Q: A methionine sits just past a glycine-rich loop at the site of interest on the bacterial nucleoid-associated protein IPV69_06990. The target sequence is: MPAMLAKARELQEKMKTMQEELVRRTVTAEAGGGMVEATCNGKMELVKLRIDKSKVDPNDTELIEDLTVAAVHAAQVKAANMAKAEMERIAGSLGLPPGVLPGM

The starting antibody Fv is: VH: QVQLQQSGPGLVKPSQTLSLTCGISGDSKSIRRSLWNWLRQSPSRGLEWLGRTTFTSSKGNDYAVSMKSRITINPDTSRNQFSLQLNSVTPEDTAVYYCARLGPYVYGEFHDAIDVWGRGTLVTVSS VL: QSVLTQPPSASGTPGQRVTISCSGSSSIIGDNAVNWYQQVPGKPPKLLIYYNNERPSGVSDRFSGSKSGTSASLAISGLQSEDEADYYCEAADRSLKQLVFGGGTKLTVL

Modelled complex:
Amino acid sequence: MPAMLAKARELQEKMKTMQEELVRRTVTAEAGGGMVEATCNGKMELVKLRIDKSKVDPNDTELIEDLTVAAVHAAQVKAANMAKAEMERIAGSLGLPPGVLPGM
Amino acid sequence: QVQLQQSGPGLVKPSQTLSLTCGISGDSKSIRRSLWNWLRQSPSRGLEWLGRTTFTSSKGNDYAVSMKSRITINPDTSRNQFSLQLNSVTPEDTAVYYCARLGPYVYGEFHDAIDVWGRGTLVTVSS
Amino acid sequence: QSVLTQPPSASGTPGQRVTISCSGSSSIIGDNAVNWYQQVPGKPPKLLIYYNNERPSGVSDRFSGSKSGTSASLAISGLQSEDEADYYCEAADRSLKQLVFGGGTKLTVL
């Protein structure tokens, strides 16, 4: 029982550190062959959006809106995968089975 | 229903300029919502992307790093066409050349892939 | 050598399932969507799979795509004689603002 409590505490500390680090890490995705680019942090928060006026018609607001949604979604998928990979690394370091921490 | 019509000479002498034109017909709304590409294919090098242009800005061109010194792609908005010029050709530039569309984004449809291809033009570089 | 690596050939018998791999760097395959093209001899390439696993309208559900890490895969189930073709993977290289293709895989239906 004391060994299980020590493992639980270690997991809690590693998860806290991981979540603090994820906010500082970013991933970038694009849509429309680079017409729109979105950057999210590891918590899936949008931190930057770039629209390439050399490729997209700035008056085509419907296209810009559609591409923005697509780029943001793609960046959020990357961020979720990054967080999932980090959770699996933590579980592995503690001898836990893959997928024990599925919250992502 | 976008369709691409390629034209240009099939034989070019070494050191000359290869010039091809691609006409775009069908859905005119996709022209400004798409990227317009040139590619080529040969048995020795397979399928190669050469570059692309837009009909929204002359600054929107991207070229393959290996081709940047010799390639120019020009849109012609008034004719719905875009051209390829490849300078100083050698026999290694012999290939089937394709123009192609990187398709526009429409909800539920793809646009980050080459969805429409021209029929191809065999260009032979020989003396 | 291609930036994206594919086996030069693959084969199967009618009704079988065959897979074709495409591998590359984390900055290309890992970070970017992978597209697949089918080329029947004498014709231009045709889009088969986009965005790793999406099928355009008109493409049979016998074709599927997947990606894990730095490797992408095209799977063809219920193999048919008309599936005999060359297959190419493609992904963007965002740092160089270009598209890169695999060397192609010739699929033979035995």
């Amino acid at each position: 029982m004391p060994a299980m409590l020590a493992k639980a505490r270690e997991l809690q500390e590693k998860m806290k550190t991981m979540q603090e680090e994820l906010v500082r890490r970013t991933v970038t995705a694009e849509a429309g062959g680079g017409m729109v680019e979105a950057t999210c942090n590891g918590k899936m928060e949008l931190v930057k959006l770039r629209i390439d006026k050399s490729k997209v018609d700035p008056n085509d607001t419907e296209l810009i809106e559609d591409l923005t949604v697509a780029a943001v979604h793609a960046a959020q998928v990357k961020a979720a995968n990054m967080a999932k990979a980090e959770m699996e690394r933590i579980a592995g370091s503690l001898g836990l089975p893959p997928g024990v921490l599925p919250g992502m | 229903q976008v369709q691409l019509q390629q034209s240009g000479p099939g034989l070019v002498k070494p050191s000359q300029t290869l010039s091809l034109t691609c006409g775009i017909s069908g859905d005119s709304k996709s022209i400004r919502r798409s990227l317009w590409n040139w590619l080529r294919q040969s048995p020795s090098r397979g399928l190669e992307w050469l570059g692309r242009t837009t009909f929204t800005s002359s600054k929107g061109n991207d070229y393959a790093v290996s081709m940047k010194s010799r390639i120019t792609i020009n849109p012609d908005t008034s004719r719905n066409q875009f051209s390829l010029q490849l300078n100083s050709v050698t026999p290694e530039d012999t290939a089937v050349y394709y123009c192609a569309r990187l398709g526009p984004y429409v909800y539920g449809e793809f646009h980050d892939a080459i969805d429409v291809w021209g029929r191809g033009t065999l260009v032979t570089v020989s003396s | 050598q291609s930036v994206l690596t594919q086996p030069p050939s693959a084969s199967g018998t009618p009704g079988q399932r065959v897979t074709i791999s495409c591998s590359g760097s984390s900055s290309i395959i890992g970070d970017n969507a992978v597209n697949w093209y089918q080329q029947v001899p004498g014709k231009p390439p045709k889009l088969l799979i986009y965005y790793n696993n999406e099928r355009p309208s008109g493409v049979s559900d016998r074709f599927s795509g997947s990606k894990s890490g730095t490797s992408a895969s095209l799977a063809i189930s219920g193999l048919q004689s008309e599936d005999e073709a060359d297959y190419y993977c493609e992904a963007a290289d965002r740092s160089l603002k270009q598209l890169v293709f695999g060397g192609g895989t010739k699929l033979t239906v035995l």

How do they meet?

A: Every structure and every effect on binding here is a computed prediction, not a measurement. Heavy- and light-chain residues carry H: and L:, target residues have no prefix, and numbering is sequential along each chain.

H:L35 rests against target G33, M35 and K55. Salt bridges join H:R32 to D57, H:R33 to D60 and H:D62 to K55, while CDR-H3 reaches L67 on a helix. Each mutant is compared with the parent sequence, the best design up to that point.

Q: Is H:Y105K+H:F110Y, in CDR-H3, likely to harm binding?

A: No, it is likely beneficial and becomes the parent sequence. H:Y105 lies against L67, whereas the lysine has no lasting contact. H:Y110 takes over L67, which the phenylalanine does not hold, so an aromatic ring still covers that hydrophobic side chain. H:K29 also gains a salt bridge to E62. Neither substitution can be credited separately.

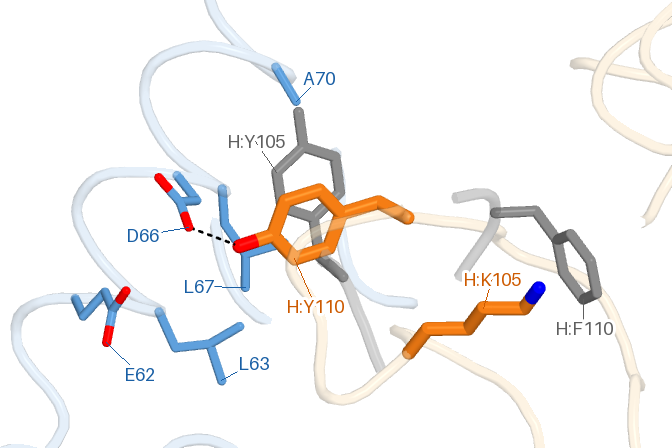
H:Y105K+H:F110Y near target E62, L63, D66 and L67, with old side chains gray, new ones orange and target residues blue. In every panel, a dashed line is a polar contact in that particular model; the text goes by what most predictions agree on, which may be fewer bonds.

Q: If the binder carries H:T56W+H:G60S, in CDR-H2, does binding get stronger?

A: No, it is predicted to weaken. H:T56 hydrogen-bonds to the backbone of S54 and K55. Tryptophan bonds to K53 and V56 instead and spreads as far as P58. The serine adds a bond to the S54 backbone, but H:T54 loses its own. The extra contact may come at the cost of the loop's fit.

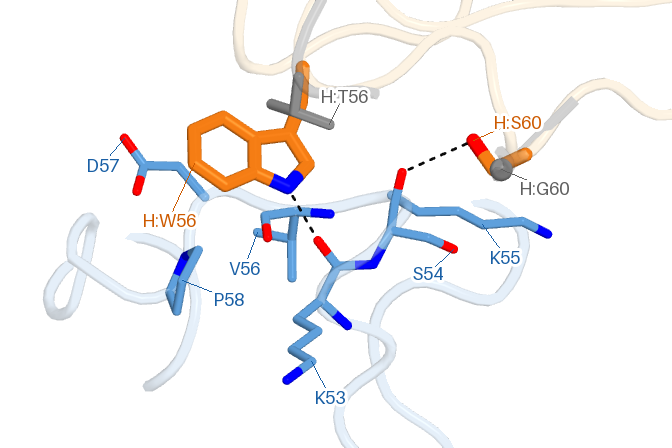
H:T56W+H:G60S beside the target stretch from K53 to P58.

Q: Does H:G60D+H:P104L outperform the parent sequence?

A: No, it is predicted to underperform. In CDR-H3, leucine reaches G32 and M35, where proline only grazes L63. The aspartate, like the glycine, hardly meets S54 and K55. Meanwhile the H:K29–E62 salt bridge and the H:T54–S54 hydrogen bond disappear, which may outweigh the new packing.

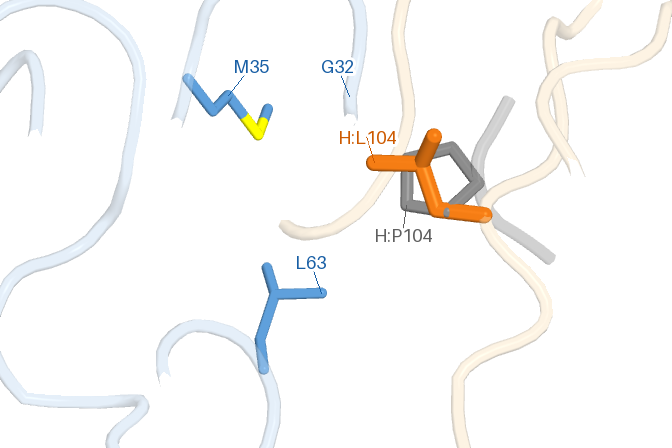
H:P104L with target G32, M35 and L63.

Q: After H:R33Y+H:G60I+L:D31E, does the binder attach better?

A: No, it is predicted to attach far less well, with no reliable placement on the target. In the parent sequence, H:R33 of CDR-H1 pairs with D60 and E62 and leans on L63. Tyrosine cannot supply that charge, though the isoleucine or the CDR-L1 glutamate could also contribute.

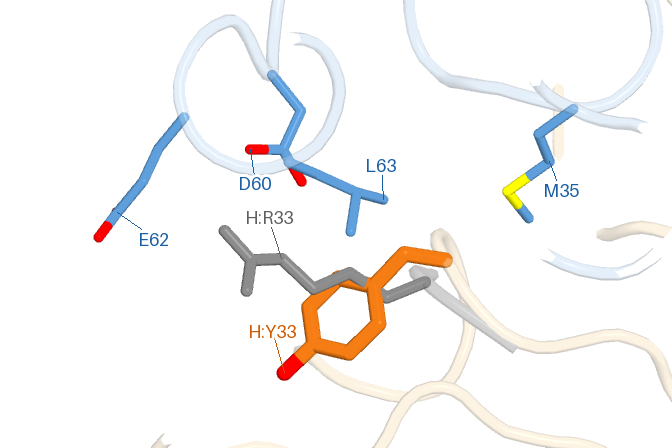
H:R33Y overlaid on the parent's pose, near target D60, E62 and L63.

Q: Is H:R33F+L:Y51F likely to be harmful?

A: Yes, likely very harmful, and the binding arrangement is again uncertain. L:Y51 in CDR-L2 only brushes A74 and loses just a hydroxyl. The stronger suspect is H:R33F, which offers an uncharged ring to acidic D60 and E62.

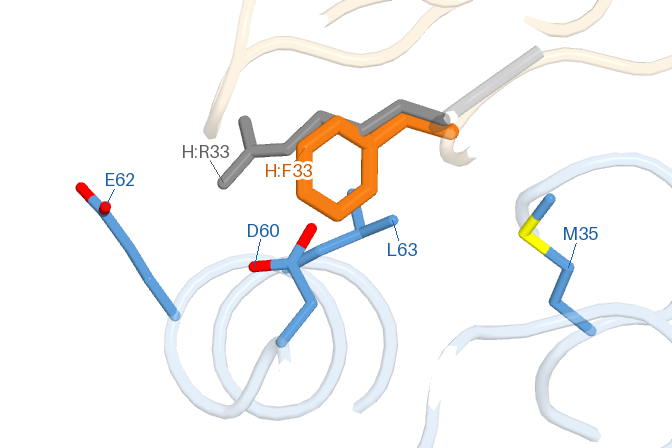
H:R33F overlaid on the parent's pose, near target D60, E62 and L63.

Q: Would H:T56I strengthen binding?

A: Yes, it is predicted to, and it becomes the parent sequence. Isoleucine gives up threonine's hydrogen bonds to the target backbone but lies along S54, K55, V56 and D57. A modest nonpolar side chain seems to suit this surface. Elsewhere, L:R94 gains a salt bridge to E37 and H:K29 loses its bridge to E62.

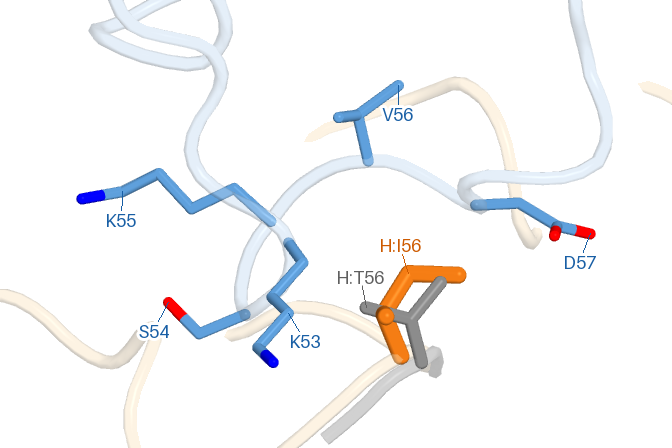
H:T56I against target S54, K55, V56 and D57.

Q: Does H:R33Y+H:T54I+H:S57W outperform the parent sequence?

A: No, it is predicted to fall far short, without a dependable docked structure. The charge facing D60 and E62 is gone, as is the threonine that hydrogen-bonds to S54. Tryptophan also replaces a small serine lying close against S54. Any of these could matter, although an aromatic at H:33 is a recurring suspect.

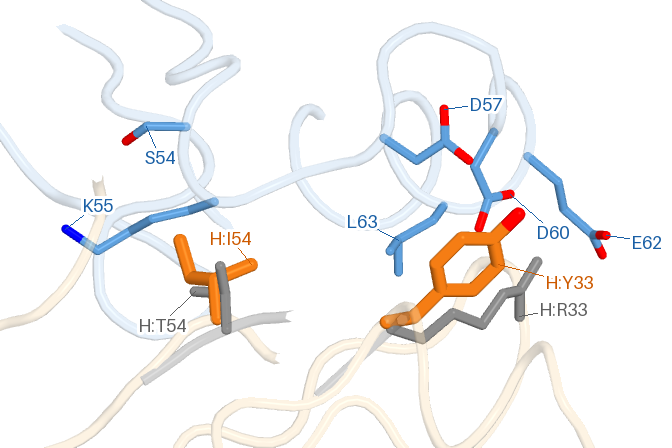
H:R33Y+H:T54I overlaid on the parent's pose, near target S54, K55, D60 and E62.

Q: With H:S34D+H:P104I+L:E54K, does the binder attach better?

A: Yes, it is predicted to attach better, and these substitutions are carried forward. Where proline skims L63, H:I104 nestles among G32, M35, L63 and L67. H:Y110 adds packing on L63 and D66, plus a hydrogen bond to D66. H:D34 loses serine's faint contact with M35, and L:54 has no persistent contact either way. Filling the hydrophobic patch is the plausible cause, but H:P104I is not tested alone.

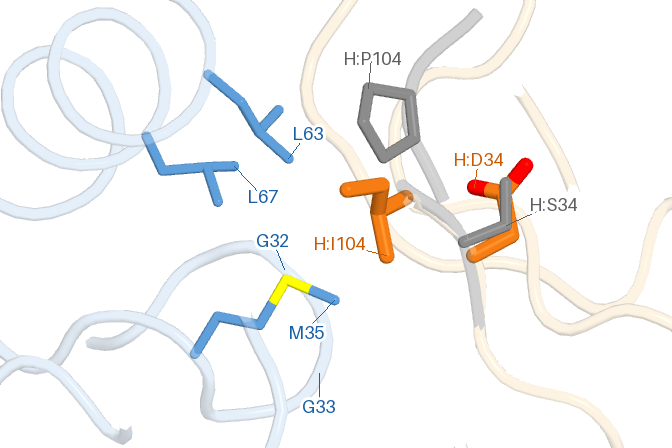
H:S34D+H:P104I near target G32, M35, L63 and L67.

Q: Is H:T54I+H:K59Y, in CDR-H2, likely to hurt binding?

A: No, it is likely neutral, so the parent sequence stays. Isoleucine keeps threonine's packing on K55 but cannot make its hydrogen bond to S54. Tyrosine settles against S54, which the lysine scarcely reaches, while H:I56 loses that contact. The gains and losses may cancel.

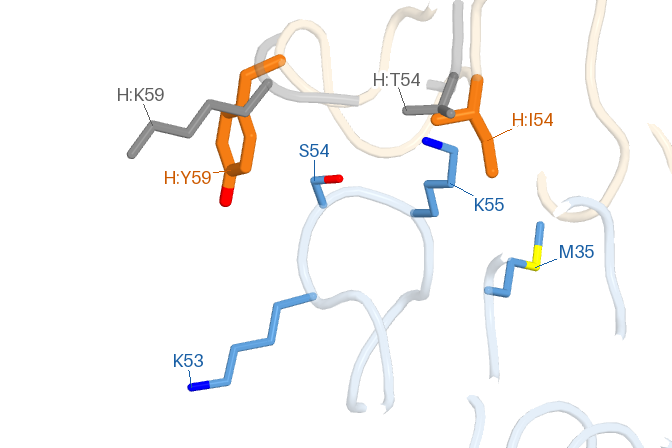
H:T54I+H:K59Y beside target K53, S54 and K55.

Q: If the binder carries H:S57L+H:D112N+L:D31E, does binding get stronger?

A: No, it is predicted to weaken sharply, and no trustworthy complex emerges. H:D112 in CDR-H3 sits against G32 and hydrogen-bonds to the G33 backbone. Asparagine should ease repulsion from nearby E30, but may be a poorer partner for that backbone. Leucine also adds bulk beside S54, and L:31 changes where it meets K78, so the cause is unresolved.

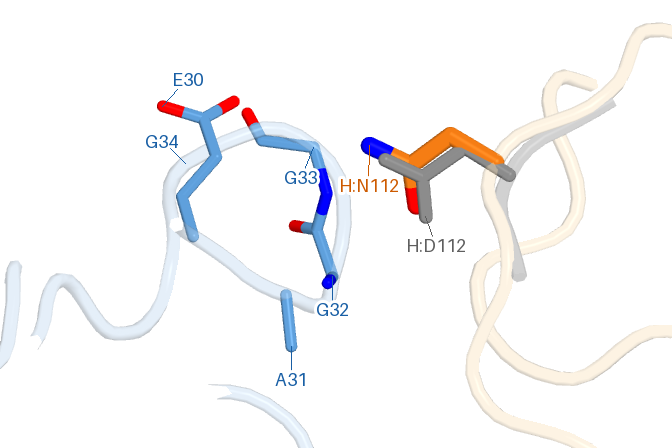
H:D112N overlaid on the parent's pose, near target E30, G32 and G33.

Q: Does H:R32Y+H:I104K+H:D112N outperform the parent sequence?

A: No, it is predicted to do much worse, and its position on the target is in doubt. It removes the salt bridge to D57, puts a charge where isoleucine meets M35, L63 and L67, and alters the partner of G33. Each is a reasonable explanation.

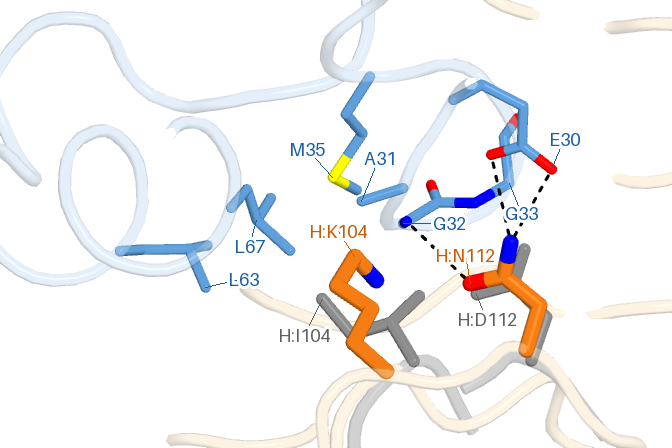
H:I104K+H:D112N with target G32, G33, M35, L63 and L67.

Q: After H:I56L, does the binder attach better?

A: No, it is predicted to attach about as before. Leucine still covers K55, V56 and D57 but leaves S54. H:T54 and H:S57 also let go of S54, and the H:R32–D57 salt bridge is lost. The contacts do not explain why this costs so little.

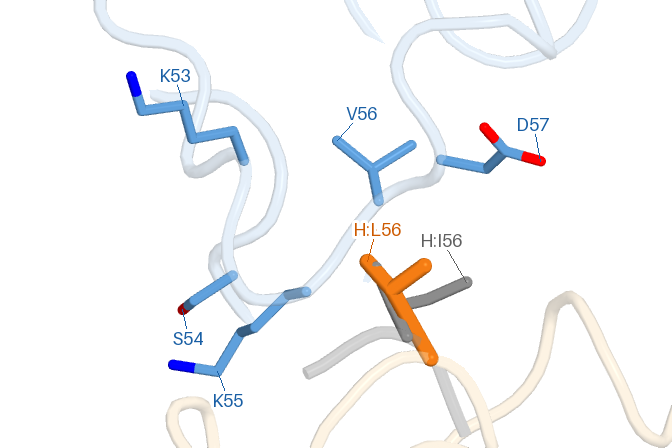
H:I56L beside target S54, K55, V56 and D57.

Q: Is L:R94P, in CDR-L3, likely to be harmful?

A: No, likely neutral. Proline rests on E30 just as arginine does, suggesting that the positive charge is dispensable. H:R52 gains contact with G33 and L:D31 with K78. H:D112 no longer sits close to the like charge of E30, but L:K97 approaches the like charge of target R50.

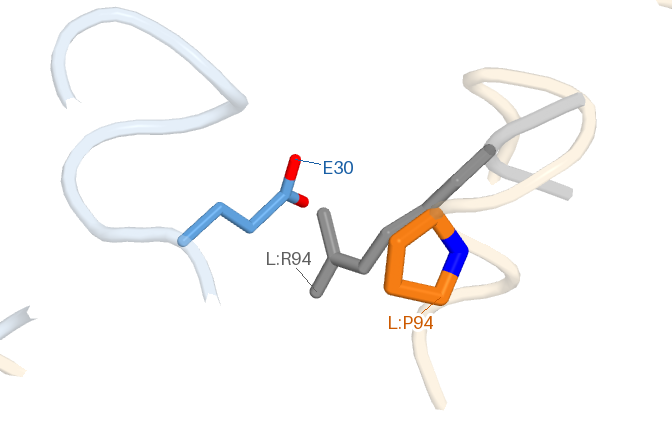
L:R94P next to target E30.

Q: Would H:R33K make binding stronger?

A: No, predicted binding stays about the same. Lysine keeps the D60 salt bridge and the L63 packing, losing only the bridge to E62. Set against the aromatic mutants, this suggests that what counts is a long, positive side chain reaching D60.

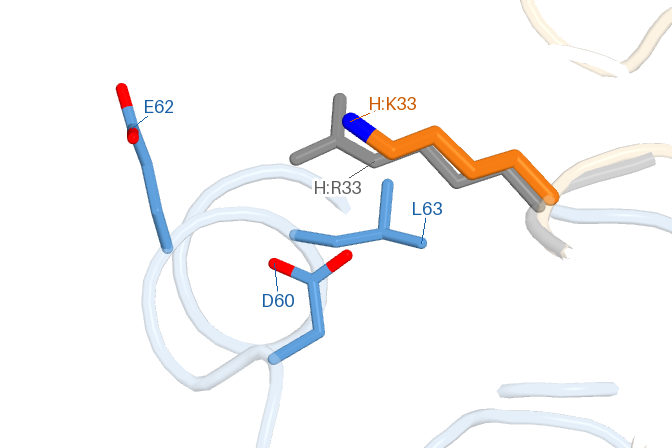
H:R33K with target D60, E62 and L63.

Q: Does H:R33K+H:I56V+H:S57N outperform the parent sequence?

A: No, they are predicted to perform alike. Lysine again holds D60 and L63. Valine keeps K55, V56 and D57 but not S54, asparagine sits against S54 as serine does, and H:T54 loses its hydrogen bond. These conservative substitutions appear tolerable together.

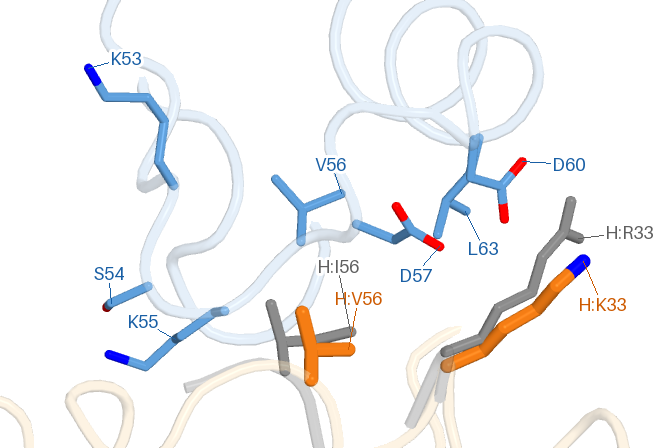
H:R33K+H:I56V near target K55, V56, D57, D60 and L63.

Q: With H:I56V+H:G60L, does the binder attach better?

A: No, it is predicted to attach far less well. Valine makes the same contacts as in the previous mutant, which points toward H:G60L. Leucine presses on S54, where glycine makes only slight contact, and H:R33 loses its bridge to D60. CDR-H2 may need glycine's small size or backbone freedom here.

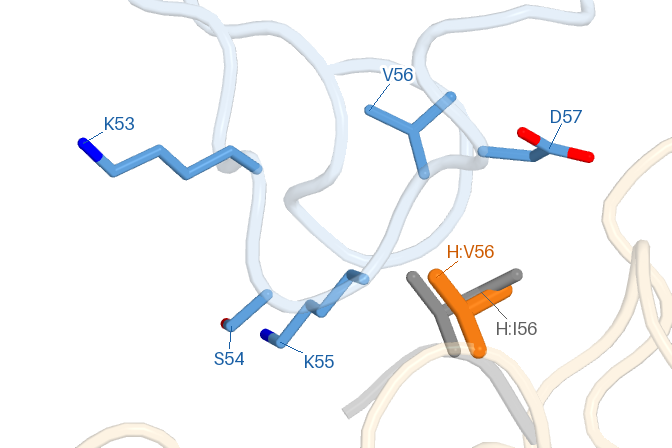
H:I56V beside the target stretch from K53 to D57.

Q: Is L:D31E likely to harm binding?

A: No, it is likely neutral. The hydrogen bond to K78 uses the binder's backbone, so it survives the longer side chain. The heavy-chain substitutions therefore probably explain the large predicted losses in earlier mutants carrying L:D31E.

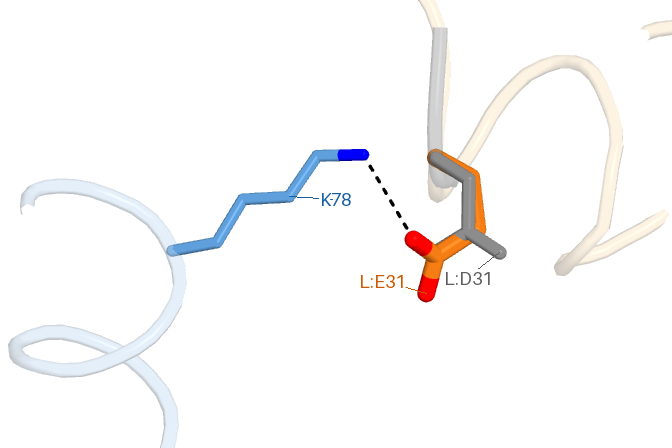
L:D31E next to target K78.

Q: Which design comes out best?

A: The one combining H:S34D+H:T56I+H:P104I+H:Y105K+H:F110Y+L:E54K. It is predicted to bind far better than the starting antibody, with a confidently modelled interface. Its sequence is: VH: QVQLQQSGPGLVKPSQTLSLTCGISGDSKSIRRDLWNWLRQSPSRGLEWLGRTTFISSKGNDYAVSMKSRITINPDTSRNQFSLQLNSVTPEDTAVYYCARLGIKVYGEYHDAIDVWGRGTLVTVSS VL: QSVLTQPPSASGTPGQRVTISCSGSSSIIGDNAVNWYQQVPGKPPKLLIYYNNKRPSGVSDRFSGSKSGTSASLAISGLQSEDEADYYCEAADRSLKQLVFGGGTKLTVL

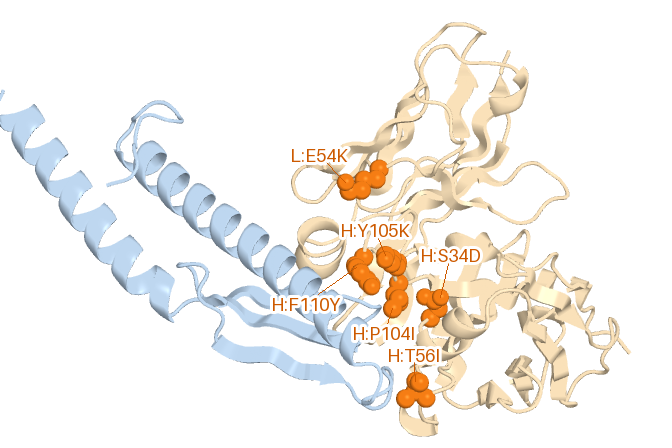
The whole final complex, with the target pale blue, the binder pale orange and side chains that differ from the start as orange spheres.

Q: What does this target want from a binder?

A: The predictions favor nonpolar packing flanked by matched charges. Isoleucine at H:104 covers M35, L63 and L67, and tyrosine at H:110 shares the leucines while hydrogen-bonding to D66. H:56 suits a medium aliphatic side chain along K55 to D57: isoleucine, with leucine about equal. H:33 needs arginine or lysine facing D60. The best design also keeps H:R32 on D57, H:D62 on K55 and H:D112 on the G33 backbone, while L:31 and L:94 tolerate the changes tried.

The predictions disfavor aromatics at H:33, tryptophan at H:56, leucine or tryptophan at H:57, lysine at H:104, and replacing H:G60 or H:D112. Those warnings all come from combined substitutions, and the best supported are to keep H:33 positive and H:60 a glycine.